Designing a minibinder for a DUF5071 protein

The surface this binder covers, on a DUF5071 domain-containing protein from Bacillales, is a patchwork of loops and helices where charged and polar side chains sit among aromatic rings.

Target sequence: MDVRELIPEHKSDFERIEKLKNRDIESIRPIIPELMQWLQDSNWPIAFDVREILLPFNKDLLPHIRYVLNTSDGEWKYFLLTDFVSQLPKETIAELEHELIQITSNPSESDKYSEVDEAAQHILNSLYG

The binder is a 63-residue miniprotein with four helices, and it starts as: PEYSRAIARRYVSRSEDPELRELLERYREGRDPEVDEAFDSGFPGEYGRLIYRAAEENARRRR

Co-folded model of the target and the binder:
């Protein structure tokens, strides 16, 4: 079965989630960008499961996280930082230090509106503690 | 007061209101069509009082 057929099709697609959980992790790698889309709203029923499926990729997530942080979607960035990036190992989070500092020092208007600068600062504080 | 879907999502996610927490749990289970509709439409009708409370909670947090 093509792994692209396992991309969740709606916010409650627990059938596809269960199939993804049974797949070898390397077979899931090609659809990481599509799975990241399901992290746009942490309230979505499958959001928790999608985060759990993605977290083991660890440092391989960094390019995908950077992509999101460079969008103007403040709410996506807020949820990504508070509920996903915060769960990564600190050594992995540290590789985002430059991006997090840019958000706290030079937040866009959407970053301020969605409190992304505050979320980034909270993560930075956890690195320096 | 205006309640956009984007604002409602963030306020609900952060709220400590027990009624909102229970509603969010039902939403996350994905088995309650009425709750799905409330979240997807931005909390119309009687659900609006919950968003008012969440917005006030957020304002207190930011003071």
């Amino acid at each position: 079965m093509d792994v692209r057929e396992l991309i969740p099709e709606h916010k409650s697609d627990f059938e596809r989630i269960e199939k993804l959980k049974n797949r070898d992790i390397e077979s899931i790698r090609p659809i990481i960008p599509e799975l990241m889309q399901w992290l746009q709203d942490s309230n979505w029923p499958i959001a928790f499961d999608v985060r759990e499926i993605l977290l083991p990729f660890n440092k391989d997530l960094l390019p995908h996280i950077r992509y999101v942080l460079n969008t103007s979607d403040g709410e996506w960035k807020y949820f990504l930082l508070t509920d996903f990036v915060s769960q990564l190992p600190k050594e992995t989070i540290a590789e985002l230090e430059h991006e997090l500092i840019q958000i706290t020092s030079n937040p866009s208007e959407s970053d301020k509106y969605s409190e992304v600068d505050e979320a980034a600062q909270h993560i930075l504080n956890s690195l320096y503690g | 007061p205006e309640y956009s879907r984007a604002i409602a999502r963030r306020y609900v996610s952060r709220s400590e209101d027990p009624e909102l927490r229970e509603l969010l749990e039902r939403y996350r289970e994905g088995r309650d069509p009425e709750v799905d509709e409330a979240f997807d439409s931005g909390f119309p009708g009687e659900y609006g009082r919950l968003i008012y409370r969440a917005a006030e909670e957020n304002a207190r947090r930011r003071r």

Every structure and every effect on binding here comes from computation, not experiment. Each variant puts mutations into the best binder so far, called the baseline, and is compared with it.

Q: A6S with L24K: keep or toss, binding-wise?

A: Either, as predicted binding is about the same. The starting design cannot be placed reliably on the target. In this variant, Ser6 in binder helix 1 rests against the target's Glu75, and Lys24 in helix 2 grazes the target's Asn43. These contacts bring no clear advantage, so the starting design remains the baseline.

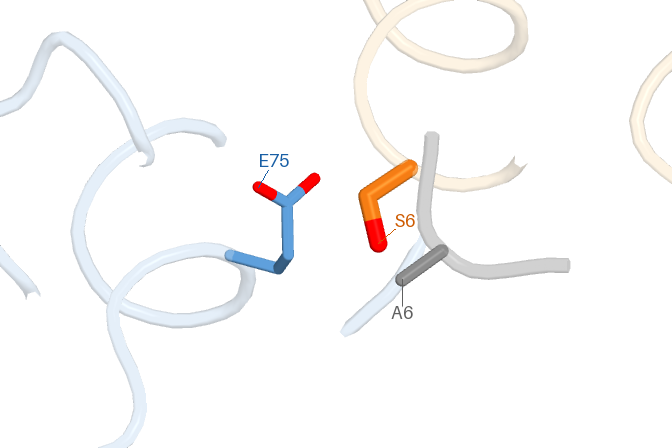
A6S beside target Glu75, with the old side chain in gray, the new one in orange and target residues in blue. Throughout, dashed lines are the polar contacts of just the one model drawn; the discussion ignores those that don't recur across predictions.

Q: Does predicted binding rise after R14K and L24D?

A: No, it falls. Binder position 14, in helix 1, keeps its positive charge, while position 24 trades a hydrophobic side chain for an acid. Neither design has a dependable placement, so contacts cannot explain the drop.

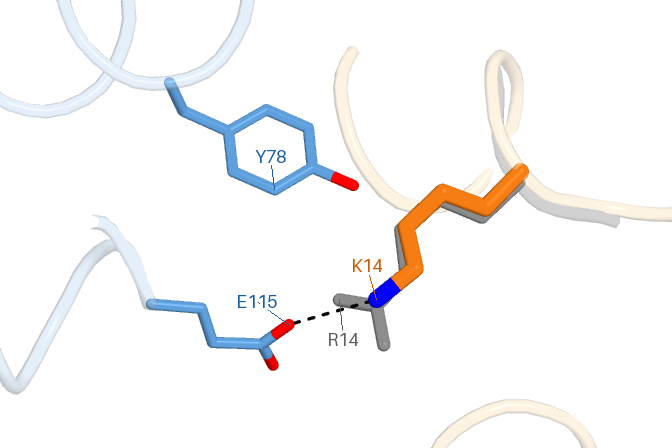
R14K with target Tyr78 and Glu115.

Q: If the R14E, Y27D variant were built, would it beat the baseline at binding the target?

A: Probably not; it is predicted to fall short. The binder reverses a charge in helix 1 and swaps an aromatic ring for an acid in helix 2. Extra negative charge may suit this acid-rich target poorly, but there is no trustworthy bound structure to check.

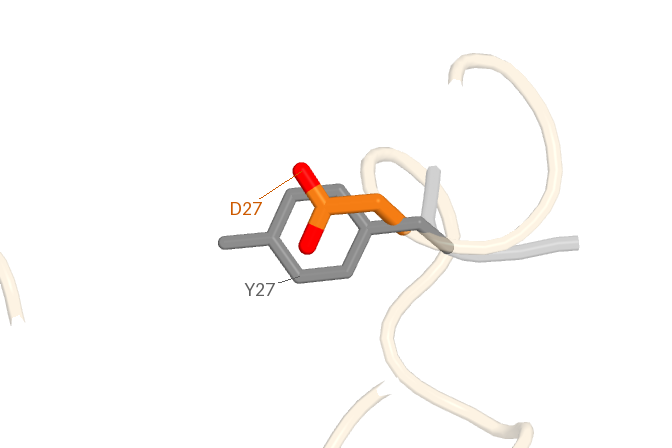
Y27D, with the old binder laid onto the new pose and no target residue close enough to draw.

Q: D40V: keep or toss?

A: Toss; modelled binding worsens. An acid in binder helix 3 becomes a branched, nonpolar valine, which generally fits helices imperfectly. The binding mode is uncertain before and after, leaving the cause open.

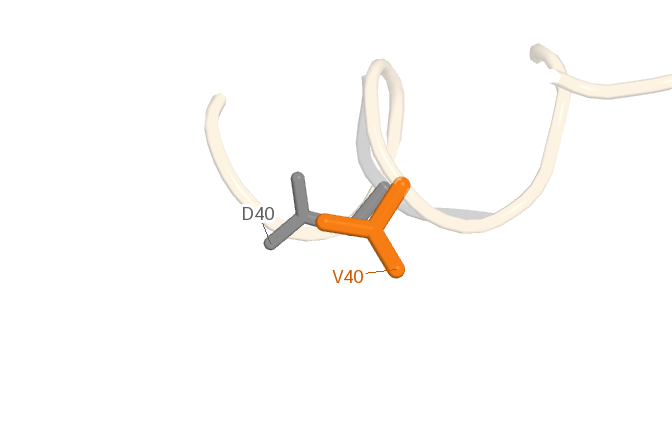
D40V, with the old binder overlaid on the new pose and no target residue in drawing range.

Q: Does computed binding rise after Y27V and R28Q?

A: No, it drops. Binder helix 2 gives up an aromatic ring and the positive charge next to it. The binder still finds no settled position, so there are no contacts to interpret.

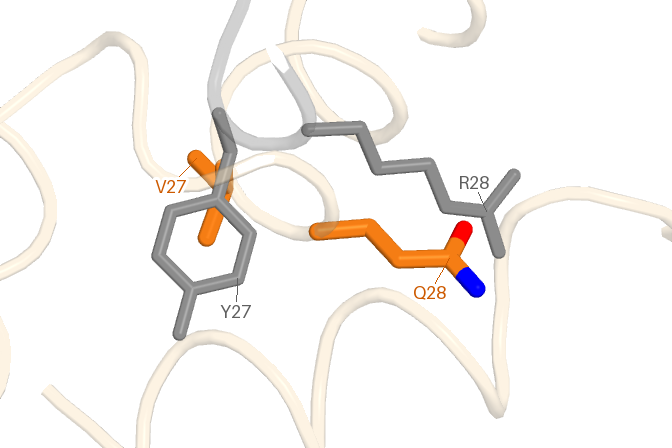
Y27V and R28Q, with the old binder laid onto the new pose and no target residue near enough to show.

Q: Would a variant carrying R9Q and R62D outdo the baseline?

A: Probably not; weaker binding is expected. The binder loses arginines from helices 1 and 4 and gains an acid. Charge may matter, though with both placements unresolved that is only a guess.

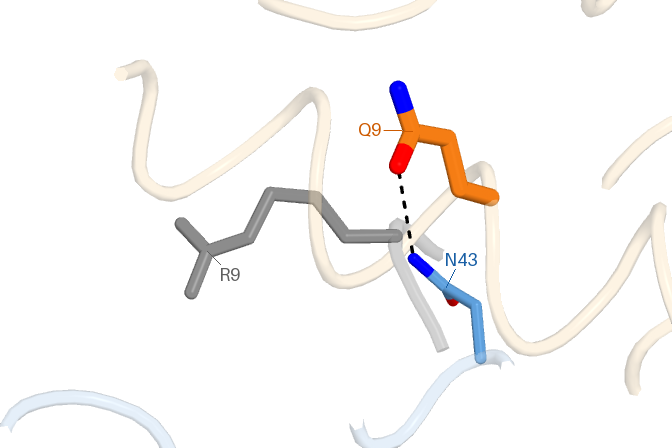
R9Q near target Asn43, with the old binder laid onto the new pose.

Q: F39Y: keep or toss, as far as binding goes?

A: Keep; predicted binding improves. With Phe39 in helix 3, the binder had no well-defined seat. Now it has one, with Tyr39 lying against the target's Asp41 and Asn43 and hydrogen bonding to them. The mutation adds only a hydroxyl, which plausibly gives this polar loop a partner while preserving the ring's packing surface. This variant becomes the baseline.

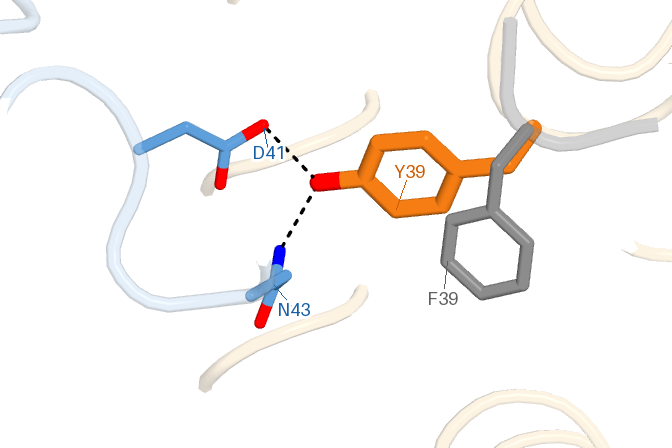
F39Y with target Asp41 and Asn43.

Q: Does modelled binding rise after R10H?

A: No, it falls sharply. In the baseline, Arg10 of binder helix 1 nestles among the target's Glu75, Tyr78, Ser114 and Glu115, forms salt bridges with those glutamates, and hydrogen bonds to the backbone of target Tyr113. With histidine, the binder can no longer be placed with confidence. Shorter and mostly uncharged, histidine probably cannot span this acidic site.

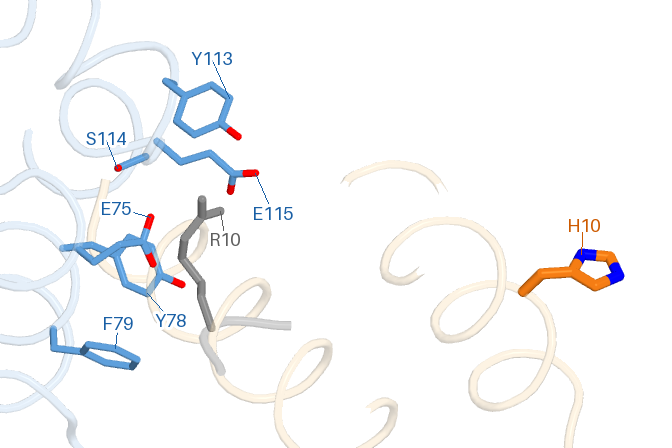
R10H, laid onto the earlier design's pose, with target Glu75, Tyr78, Phe79, Tyr113, Ser114 and Glu115.

Q: Assuming the E29S, V35A variant were built, would it beat the baseline?

A: Most likely, yes, by the prediction. Binder position 29, in helix 2, only brushes the target's Phe14 before and after, and position 35, in helix 3, has no lasting target contact either way. Binder Ser13 even loses a hydrogen bond to target Asn43. The contacts do not explain the gain, but both mutations join the baseline.

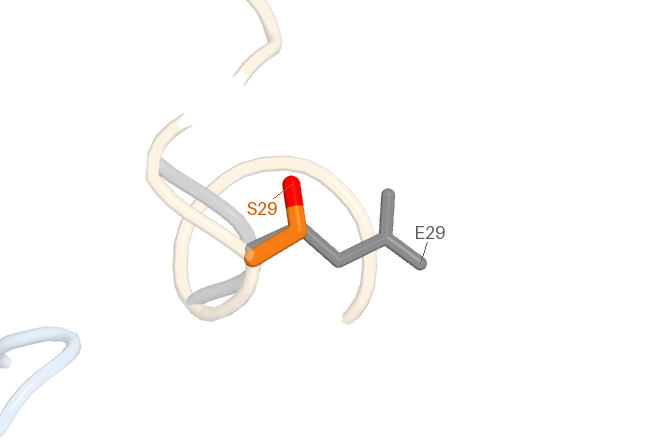
E29S, with no target residue close enough to draw.

Q: A6R with D40H: keep or toss?

A: Toss; computed binding weakens. Binder Arg6 touches target Glu75, as alanine did, and adds a salt bridge to target Asp73. However, binder Asp40's salt bridge to target Lys11 gives way to a hydrogen bond and packing from histidine. Elsewhere, binder Asn58 gains a hydrogen bond to target Glu115, while binder Tyr39 stops packing against target Asp41. The losses may outweigh the gains, though neither mutation can be blamed alone.

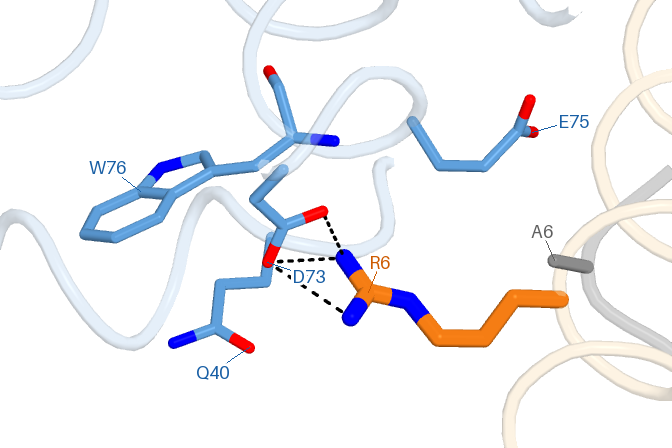
A6R with target Gln40, Asp73, Glu75 and Trp76.

Q: Is binding expected to rise after L24I and Y39R?

A: No, it is expected to fall steeply. In the baseline, binder Leu24 leans on the target's Asn43, and binder Tyr39 hydrogen bonds to that residue and its neighbor Asp41. The variant has no reliable placement at all. Arginine might look a natural partner for aspartate, but it may lack the fit of the tyrosine ring. The different branching of isoleucine could also contribute.

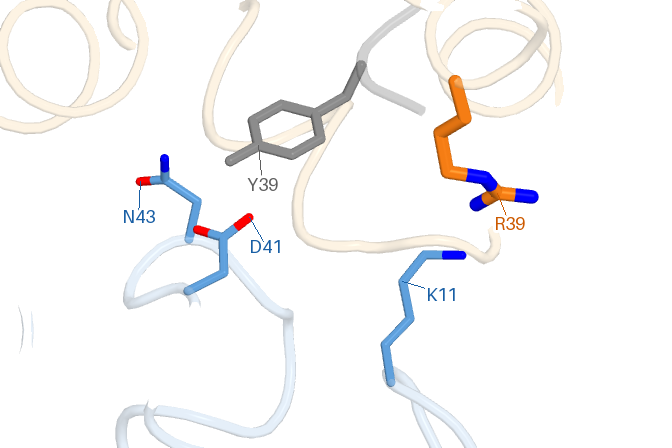
Y39R, laid onto the earlier design's pose, with target Lys11, Asp41 and Asn43.

Q: If built, would the I7A, Y52L variant bind better than the baseline?

A: Most likely, yes; predicted binding is stronger. In binder helix 1, Ala7 sits against the target's Tyr113, as isoleucine did. Position 52, in helix 4, makes no persistent target contact in either form, but binder Asn58 gains a hydrogen bond to target Glu115. Smaller side chains may let the helices settle better against this region, although the mutations' effects cannot be separated. Both enter the baseline.

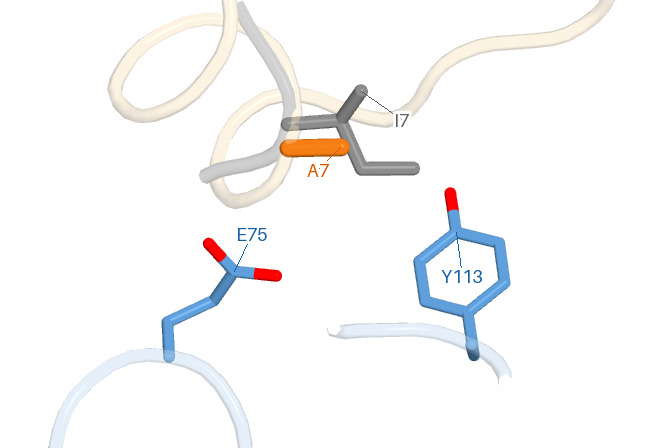
I7A with target Glu75 and Tyr113.

Q: S13D with R62E: keep or toss, binding-wise?

A: Toss; modelled binding is far worse. Binder Arg62 forms salt bridges with the target's Glu115 and Glu118, and Glu62 puts a negative charge beside those same acids. In helix 1, binder Ser13 only skims target Asn43 and Phe79, whereas Asp13 presses against Phe79 but comes near target Asp83. Binder Arg14 also loses its hydrogen bond to target Tyr78. Charge repulsion at either mutated site, or both, is the likely cause.

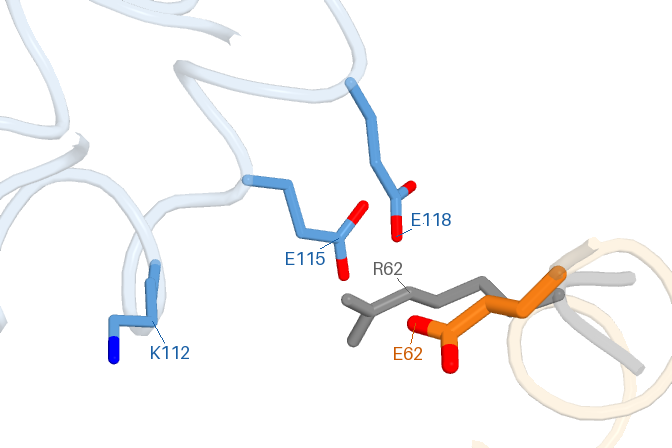
R62E with target Lys112, Glu115 and Glu118.

Q: Does predicted binding rise after R10F and R62E?

A: No, it falls a long way. Binder Phe10 still contacts the target's Glu75, Tyr78 and Ser114, but its ring cannot make arginine's salt bridges or its hydrogen bonds to the target backbone. Binder Glu62 again faces target Glu115. The binder's Ala7, Arg9 and Arg14 also lose contacts, while its Arg28 gains packing against target Asn43. Packing seems a poor substitute for matched charges, though either mutation could drive the loss.

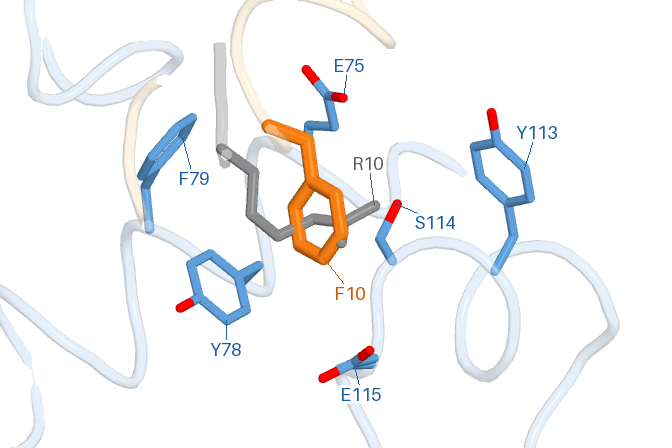
R10F with target Glu75, Tyr78, Phe79, Tyr113, Ser114 and Glu115.

Q: Would a binder built with R9P and D40G beat the baseline?

A: Probably not; it is predicted to fall far short. Binder Arg9 pairs with target Asp41 and makes a backbone hydrogen bond to target Asn43, while binder Asp40 pairs with target Lys11. Neither replacement holds a steady contact, and the binder's Ala7, Tyr27 and Tyr39 lose interactions too. The binder's N-terminus now reaches target Glu9 and Glu34, suggesting a shifted pose. Proline and glycine both tend to destabilize helices, which may compound the loss of the salt bridges.

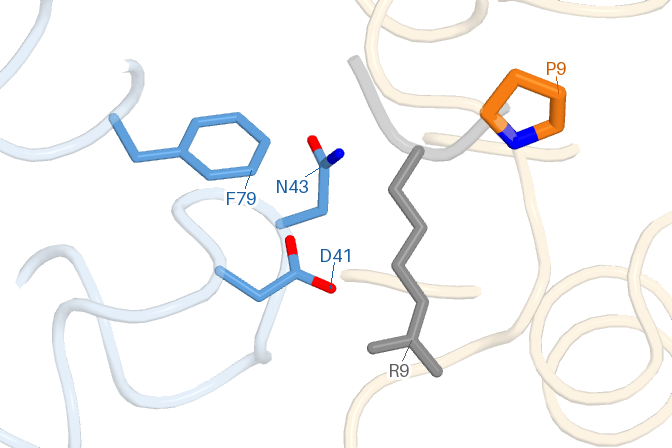
R9P with target Asp41, Asn43 and Phe79.

Q: R49E: keep or toss?

A: Either. Computed binding is essentially unaffected, and the baseline stays as it is. Position 49, in binder helix 4, has no sustained contact with the target as arginine or glutamate, which probably explains why it tolerates a charge reversal.

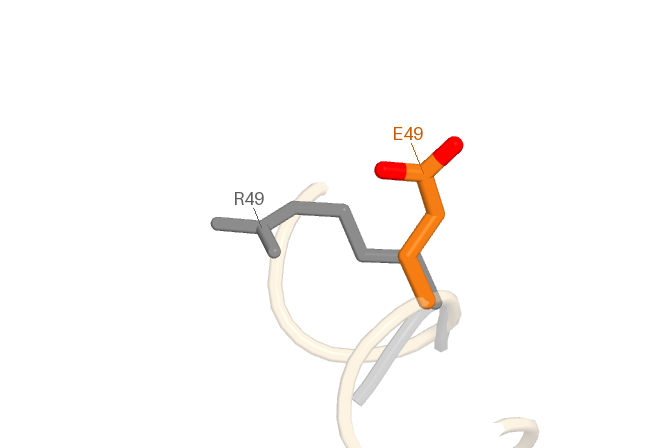
R49E, with no target residue near enough to show.

Q: Does modelled binding rise after R10N and N58V?

A: No, it drops heavily. Binder Asn10 touches and hydrogen bonds to target Glu75 but lacks arginine's charge and its reach to target Tyr113, Ser114 and Glu115. Binder Val58 scarcely meets Glu115, where asparagine made a hydrogen bond. Contacts shuffle elsewhere too: binder Arg14 gains a salt bridge to target Glu75, for example, while binder Asp36 loses its own to target Lys11. The new contacts apparently cannot make up for what this pair of mutations removes.

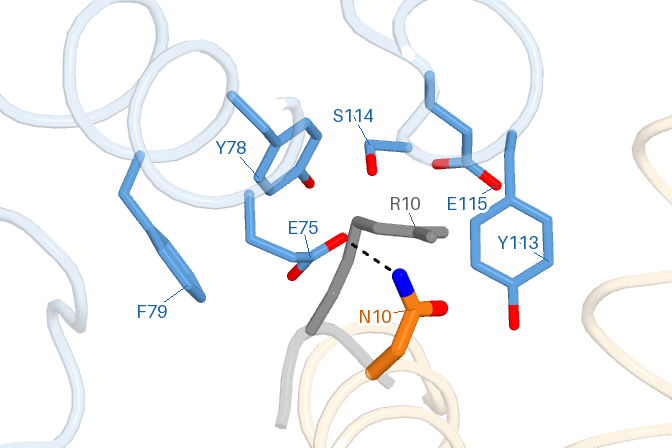
R10N with target Glu75, Tyr78, Phe79, Tyr113, Ser114 and Glu115.

The best design overall carries I7A, E29S, V35A, F39Y and Y52L. It is predicted to bind far better than the starting design, with a confidently modelled interface.

Final sequence: PEYSRAAARRYVSRSEDPELRELLERYRSGRDPEADEAYDSGFPGEYGRLILRAAEENARRRR

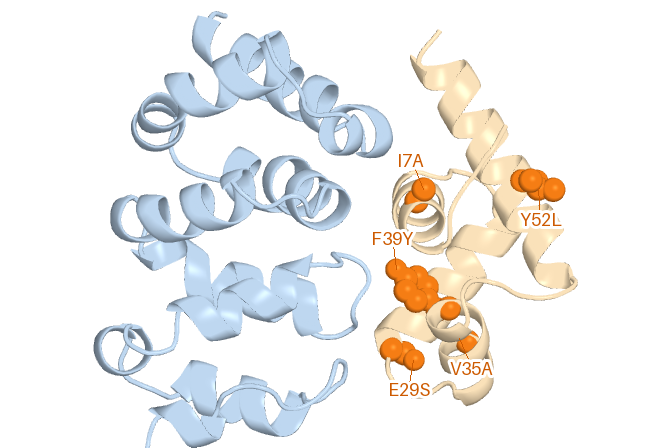
The final complex, with the target in pale blue, the binder in pale orange and side chains that differ from the start as orange spheres.

So what does this target want? The predictions favor long, positive side chains facing its acids. The clearest case is binder Arg10, which links target Glu75 and Glu115 and hydrogen bonds to the backbone of target Tyr113 and Ser114. Every variant replacing it fares far worse, including histidine on its own. Binder Arg62 likewise meets target Glu115 and Glu118, and binder Arg9 meets target Asp41, though these are only ever changed alongside another mutation. At the target's Lys11 the preference appears to reverse, with binder Asp36 and Asp40 supplying negative charge.

Along the target loop from Asp41 to Pro45, the predictions favor a ring that can hydrogen bond, namely tyrosine at binder position 39. The binder's Leu24 and Tyr27 add packing there, and its Arg28 hydrogen bonds to target Asn43. Across the site, the binder's small Ala6 and Ala7 fit against target Glu75 and Tyr113, while its Ser4, Arg14 and Asn58 hydrogen bond to target Tyr113, Tyr78 and Glu115, respectively.

The predictions disfavor variants that set acids beside the target's acids, strip the charge from salt bridges, or put proline and glycine in the contacting helices. Positions at or beyond the edge of the interface appear more forgiving, and changes there can improve predicted binding even when no contact shows why.